# Substitutions in a minibinder against a Bacillus cereus spore protein

The target is small, acid-soluble spore protein 1 from Bacillus cereus.

Target sequence: MGKNNSGSRNEVLVRGAEQALDQMKYEIAQEFGVQLGADTTARSNGSVGGEITKRLVAMAEQQLGGRANR

Starting binder: SDEEIDKLAKKASKALFKAILDIFGDDEETKNDNYKDLKDNEDEIKKLFVKKFKKRLKKKMSGEKGKEIKEAMKLLLKNQ

Folding the sequences together gives this model.
Amino acid sequence: MGKNNSGSRNEVLVRGAEQALDQMKYEIAQEFGVQLGADTTARSNGSVGGEITKRLVAMAEQQLGGRANR
Amino acid sequence: SDEEIDKLAKKASKALFKAILDIFGDDEETKNDNYKDLKDNEDEIKKLFVKKFKKRLKKKMSGEKGKEIKEAMKLLLKNQ
């Protein structure tokens, strides 16, 4: 029921914003080699999970440690 | 505004980190080591995600439909 019963324009705008953020989420995950969603291949192989973790940590260290975010 | 972009980026970063944790949380083999490694580095990984979300948000807001995107993101924050 929500309080945003103000019309279709706001509904369209909010839906569009949700889709844009969702798209960005998938794009960023892809940068790390992570496929979000029901990819059972990644879940059925524990070594793939370890590789994803190592890649995320390495990239965070490289981006934050080698180039300050200031 | 930059504050709104930062707030959206932080919310999106939390959602992405959780989605990645859920990949490992469903597998007992990975839940021991990989889950712990992710949690141990949560702050650094989230900061990286925030940077990437902010860059993409700024690009969208400076683009062809930037004003509509800014309005839409404000509405999304208000509806939280």

However plausible they seem, all structures and binding effects here are computed predictions, not measurements.

## 1. K52E/F53L

Problem: Is the K52E/F53L variant predicted to strengthen or weaken binding?

Solution: It is predicted to weaken it greatly, so the starting binder remains the incumbent, the best design so far. In binder helix 2, Lys52 forms a salt bridge with target Glu31, while Phe53 lies against target Met24, Lys25 and Ile28. The variant cannot be placed reliably on the target, so charge repulsion and lost aromatic packing are only possible causes.

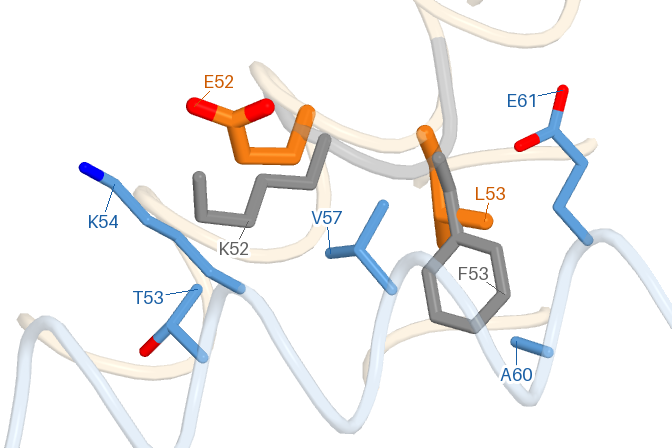
K52E/F53L, with the old binder laid onto the new pose, old side chains gray, new ones orange, and target Thr53, Lys54, Val57, Ala60 and Glu61 blue. The close-ups each come from a single predicted structure, whose polar contacts are dashed; the discussion ignores those that don't recur across predictions.

## 2. L48I/F49L/E71G

Problem: L48I/F49L/E71G: keep or toss?

Solution: Toss; predicted binding worsens. Binder position 48 loses target Phe32 and Gln63, and position 49 loses target Ile28 and Leu56. In binder helix 3, Gly71 gives up the salt bridge to target Arg9 and the contact with target Leu13. Any of these losses could matter.

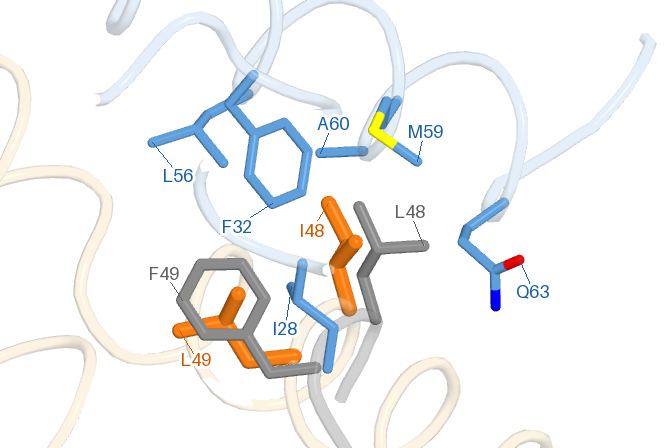
L48I/F49L beside target Ile28, Phe32, Leu56, Met59, Ala60 and Gln63.

## 3. L48M

Problem: Should I expect L48M to boost binding?

Solution: No, expect little change, and the incumbent stays. Like leucine, binder Met48 touches target Phe32, Met59, Ala60 and Gln63, so one hydrophobic side chain apparently stands in for the other.

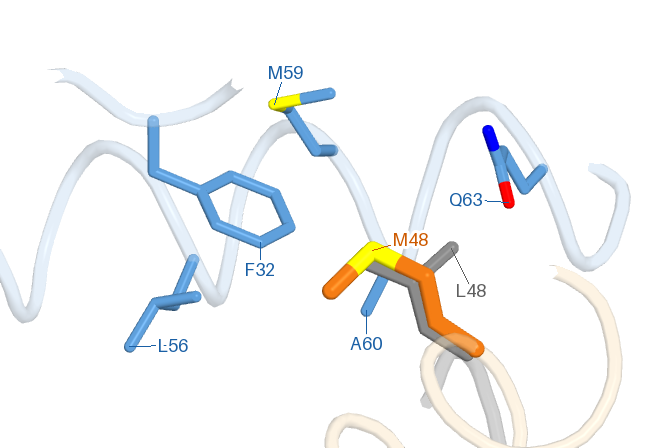
L48M beside target Phe32, Met59, Ala60 and Gln63.

## 4. N41H/K60L

Problem: Could N41H/K60L cost the binder some of its modelled grip?

Solution: No, the predicted grip stays much as before, and the pair is not adopted. Both helix 2 positions keep their partners: binder His41 meets target Val57, and binder Leu60 meets target Met24, presumably replacing the hydrocarbon stem of lysine.

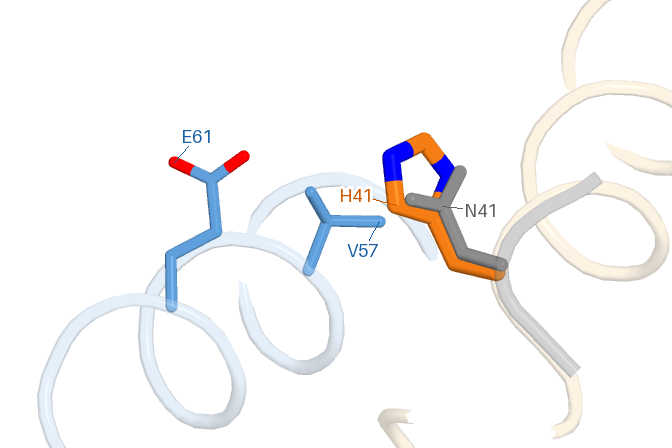
N41H beside target Val57 and Glu61.

## 5. L48K/F53M

Problem: Is L48K/F53M predicted to strengthen or weaken binding?

Solution: Neither; predicted binding is about the same, and the incumbent stays. Binder Met53 preserves the contacts with target Met24, Lys25 and Ile28, suggesting that a ring is not essential there. Binder Lys48 retains packing only against target Met59, but its hydrogen bonds to the backbone of target Met59 and Gln62 may compensate.

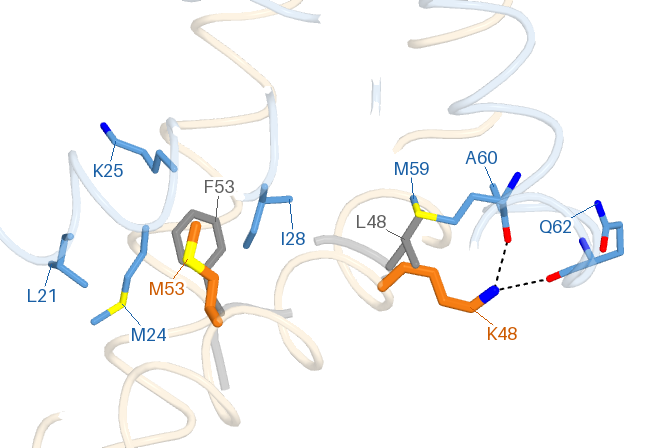
L48K/F53M beside target Met24, Lys25, Ile28, Met59 and Gln62.

## 6. L48M/M73F

Problem: L48M/M73F: keep or toss?

Solution: Keep; predicted binding improves slightly, making this the incumbent. Binder Met48 loses target Phe32 in this model, while Phe73 in helix 3 covers target Ala17 and Leu21, as methionine does. Since L48M alone is neutral, M73F probably makes the difference. A rigid ring may suit that nonpolar patch, though its partners are unchanged.

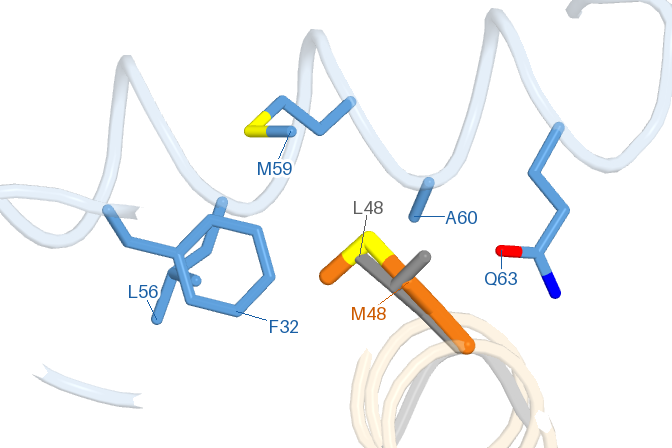
L48M with target Phe32, Leu56, Met59, Ala60 and Gln63.

## 7. D37V/K51D

Problem: Should I expect D37V/K51D to boost binding?

Solution: No, expect little change; neither substitution is retained. Both original helix 2 residues only graze the target. Binder Val37 now rests against target Thr53, and binder Asp51 hydrogen-bonds to target Gln63. These gains may be offset as binder Asn34 loses its contacts with target Gly50 and Thr53.

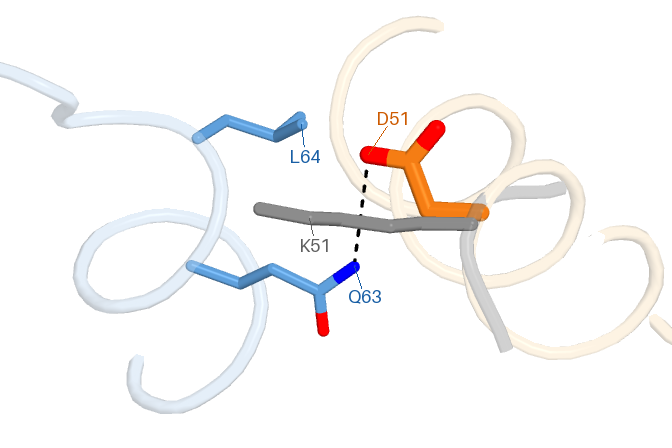
K51D beside target Gln63 and Leu64.

## 8. L76Y

Problem: Could L76Y cost the binder some of its modelled grip?

Solution: No, the predicted grip tightens slightly, and L76Y joins the incumbent. In helix 3, binder Tyr76 keeps leucine's contacts with target Ala17 and Glu18 and also reaches target Leu21. The larger aromatic side chain probably covers more of this hydrophobic surface.

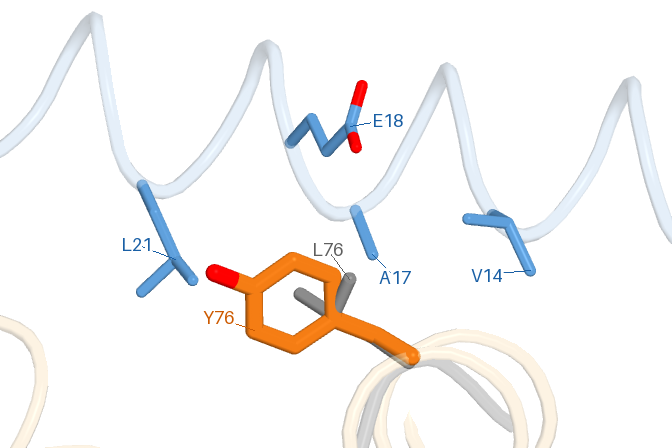
L76Y beside target Val14, Ala17, Glu18 and Leu21.

## 9. A12G/D37Q/N41H

Problem: Is A12G/D37Q/N41H predicted to strengthen or weaken binding?

Solution: It is predicted to strengthen it slightly, and all three substitutions carry forward. Binder Gln37 settles against target Thr53, which aspartate only brushes. Binder His41 keeps target Val57 and adds a hydrogen bond to target Glu61, while Gly12 in helix 1 sheds only marginal contacts. No single substitution can be credited, and N41H also appears in the neutral variant 4.

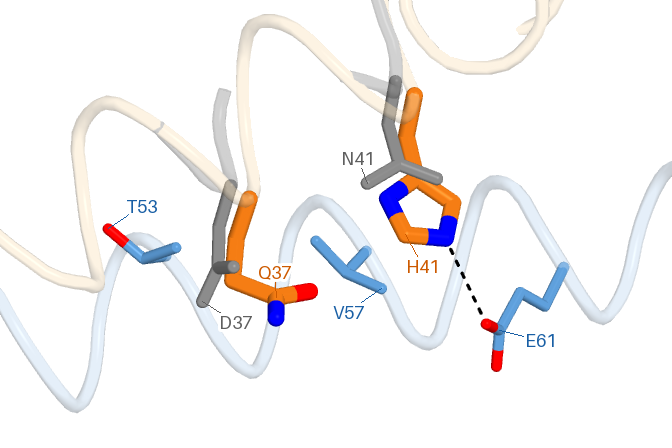
D37Q/N41H beside target Thr53, Val57 and Glu61.

## 10. E44D/Y76V

Problem: E44D/Y76V: keep or toss?

Solution: Toss; computed binding worsens. Binder Asp44 in helix 2 keeps target Leu64 but loses target Ala60. Binder Val76 trades target Ala17, Glu18 and Leu21 for Val14, and the salt bridge from binder Glu71 to target Arg9 disappears. The shorter side chains may lack the necessary reach.

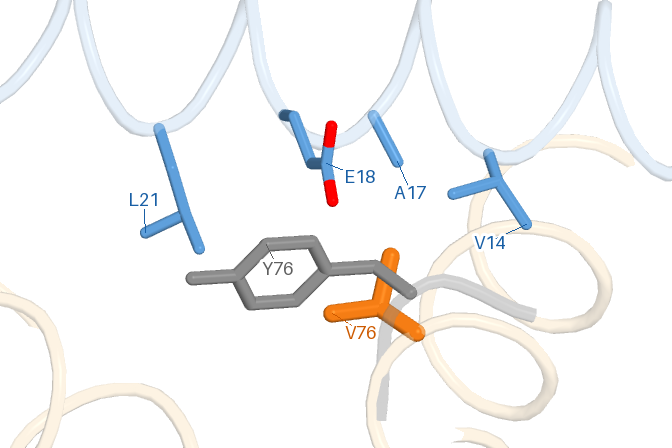
Y76V beside target Val14, Ala17, Glu18 and Leu21.

## 11. E44A/Y76L

Problem: Should I expect E44A/Y76L to boost binding?

Solution: No, expect about the same, so the incumbent stands. Binder Ala44 only skims target Ala60 and Leu64, against which glutamate packs. Binder Leu76 loses target Leu21 but keeps Ala17 and Glu18. The lost contacts seem to matter little, consistent with tyrosine's merely slight advantage earlier.

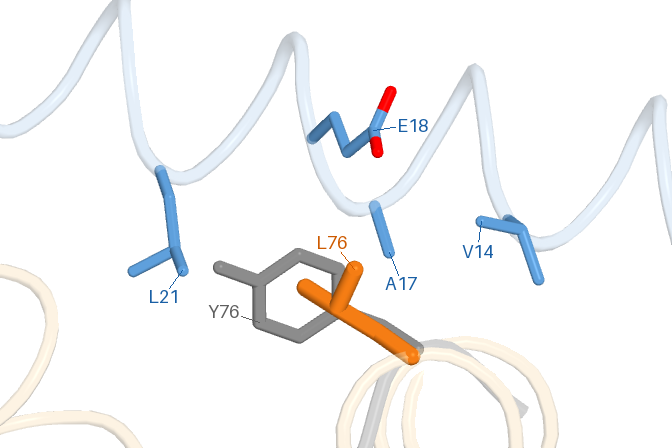
Y76L beside target Val14, Ala17, Glu18 and Leu21.

## 12. A19D/F24A

Problem: Could A19D/F24A cost the binder some of its modelled grip?

Solution: No, the predicted grip tightens, and this variant becomes the incumbent. In helix 1, binder Asp19 exchanges alanine's contact with target Leu36 for a salt bridge to target Lys25. Binder Phe24 lies against target Gly49, whereas Ala24 hardly reaches it. Charge pairing, relief from a bulky ring, or both could explain the gain.

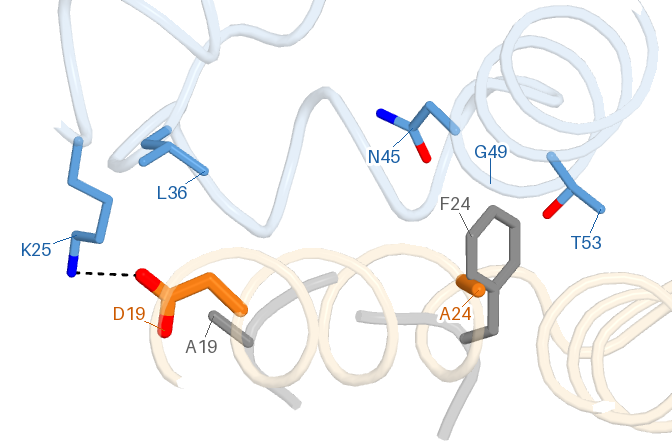
A19D/F24A beside target Lys25, Leu36, Gly49 and Thr53.

## 13. A24T/D26W/K60Y

Problem: Is A24T/D26W/K60Y predicted to strengthen or weaken binding?

Solution: It is predicted to weaken it sharply and is discarded. In helix 1, binder Asp26 pairs with target Arg43, but Trp26 finds no lasting partner. Binder Thr24 gains packing against target Gly49 and Ile52, and binder Tyr60 adds target Ala20 to Met24. Added contact is evidently not enough; the lost salt bridge or extra bulk at binder position 24 may be responsible.

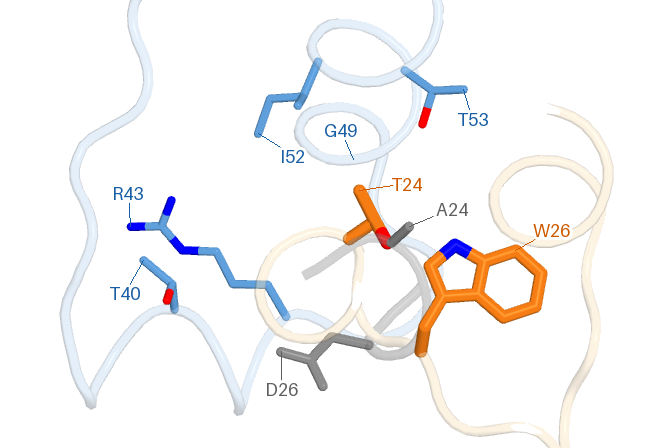
A24T/D26W beside target Arg43, Gly49, Ile52 and Thr53.

## 14. I23L/A24Q/F53Q

Problem: I23L/A24Q/F53Q: keep or toss?

Solution: Toss; predicted binding is far worse. Binder Phe53 spans target Leu21, Met24, Lys25 and Ile28, but polar Gln53 keeps only the last. Binder position 23 shifts from target Arg43 and Ile52 to Leu36 and Thr40, while binder Gln24 hydrogen-bonds to target Thr53. Lost hydrophobic packing is a plausible cause, though it is not isolated.

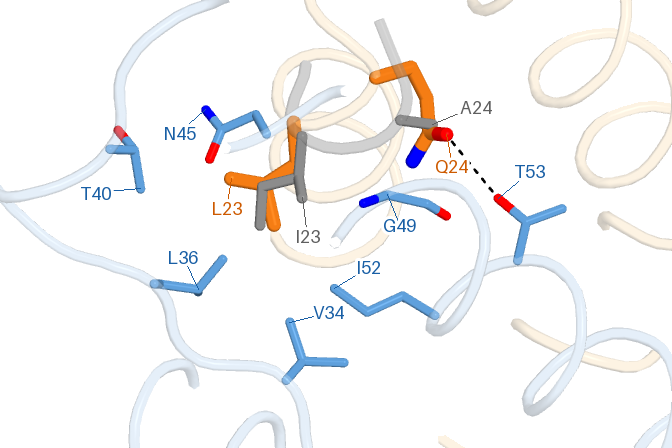
I23L/A24Q beside target Leu36, Thr40, Gly49, Ile52 and Thr53.

## 15. M48F/K52I

Problem: Should I expect M48F/K52I to boost binding?

Solution: No, expect a steep decline; the incumbent stays. Binder Phe48 touches the same residues as methionine. Binder Ile52 still meets target Ile28 and Phe32 but cannot form lysine's salt bridge with target Glu31. That loss echoes variant 1, although a poorly fitting ring could also contribute.

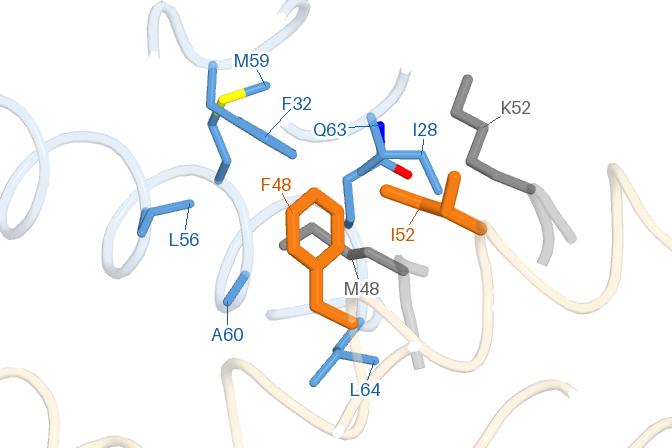
M48F/K52I beside target Ile28, Phe32, Met59, Ala60 and Gln63.

## 16. E44A/F73M/Y76L

Problem: Could E44A/F73M/Y76L cost the binder some of its modelled grip?

Solution: Yes, the predicted grip loosens, and the variant is dropped. Binder Ala44 nearly loses target Leu64, binder Leu76 loses target Leu21, and binder Met73 still touches target Ala17. Because E44A/Y76L is neutral in variant 11, suspicion falls on losing the Phe73 ring, although that comparison uses a different incumbent.

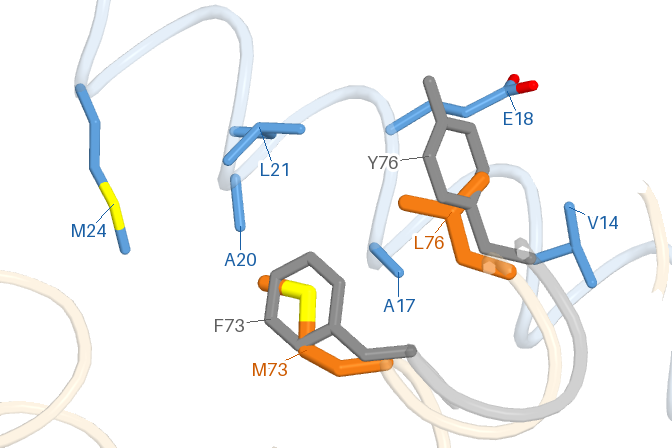
F73M/Y76L beside target Ala17, Glu18, Leu21 and Met24.

## 17. L16W/F49W/L57V

Problem: Is L16W/F49W/L57V predicted to strengthen or weaken binding?

Solution: It is predicted to weaken it, so the incumbent stays. In helix 1, binder Leu16 nestles among target Lys25, Ile28, Ala29 and Leu36, whereas Trp16 moves to target Phe32 and Leu56. Binder Trp49 trades target Leu56 for Ile28, and binder Val57 keeps target Met24. Binder Asp19 also loses its salt bridge, suggesting that the bulky tryptophans disturb the surrounding fit.

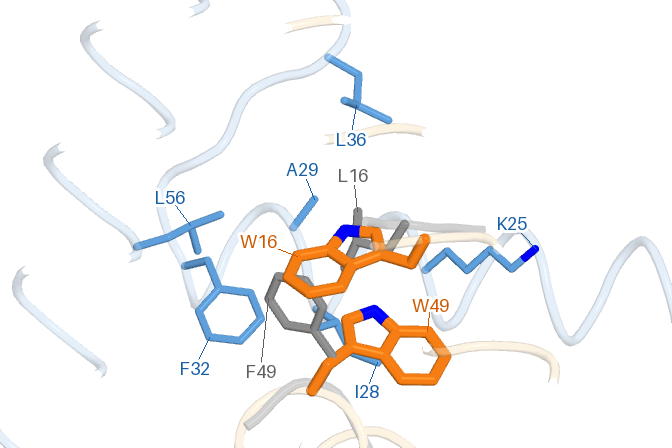
L16W/F49W beside target Lys25, Ile28, Ala29, Phe32, Leu36 and Leu56.

## What the predictions favor

The best design is variant 12, which carries A12G/A19D/F24A/D37Q/N41H/L48M/M73F/L76Y. Its predicted binding is far better than the starting binder's, and its interface is modelled with moderate confidence.

Final binder: SDEEIDKLAKKGSKALFKDILDIAGDDEETKNDNYKQLKDHEDEIKKMFVKKFKKRLKKKMSGEKGKEIKEAFKLYLKNQ

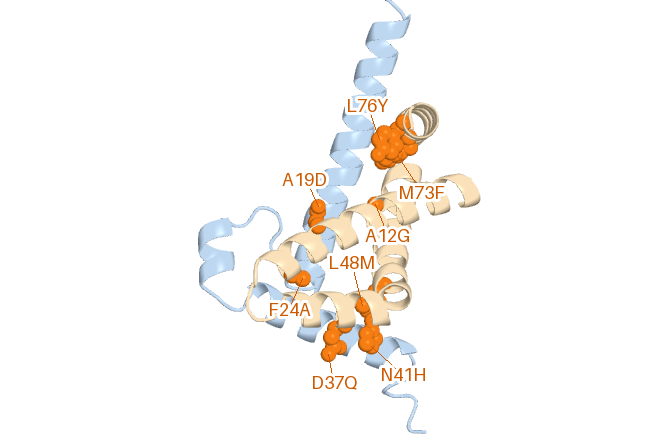
The final complex, with the target pale blue, the binder pale orange and side chains that differ from the start as orange spheres.

The predictions favor a hydrophobic center, with binder Leu16, Phe49 and Phe53 covering target Met24, Ile28, Phe32 and Leu56. Methionine appears tolerable at binder position 53, and leucine or methionine suits position 48. Aromatic residues at binder positions 73 and 76 seem to help modestly near target Ala17 and Leu21.

Around this center, the models favor complementary charges: binder Asp19 with target Lys25, binder Asp26 with target Arg43, binder Lys52 and Arg56 with target Glu31, and binder Glu71 with target Arg9. Small Ala24 and polar Gln37 and His41 on the binder also accompany predicted gains.

The cautions are tentative because they come from combined substitutions. In the binder, the predictions argue against removing the charge at 26, 52 or 71, placing glutamine at 53, shortening 76 to valine, enlarging Ala24, or putting tryptophans at 16 and 49.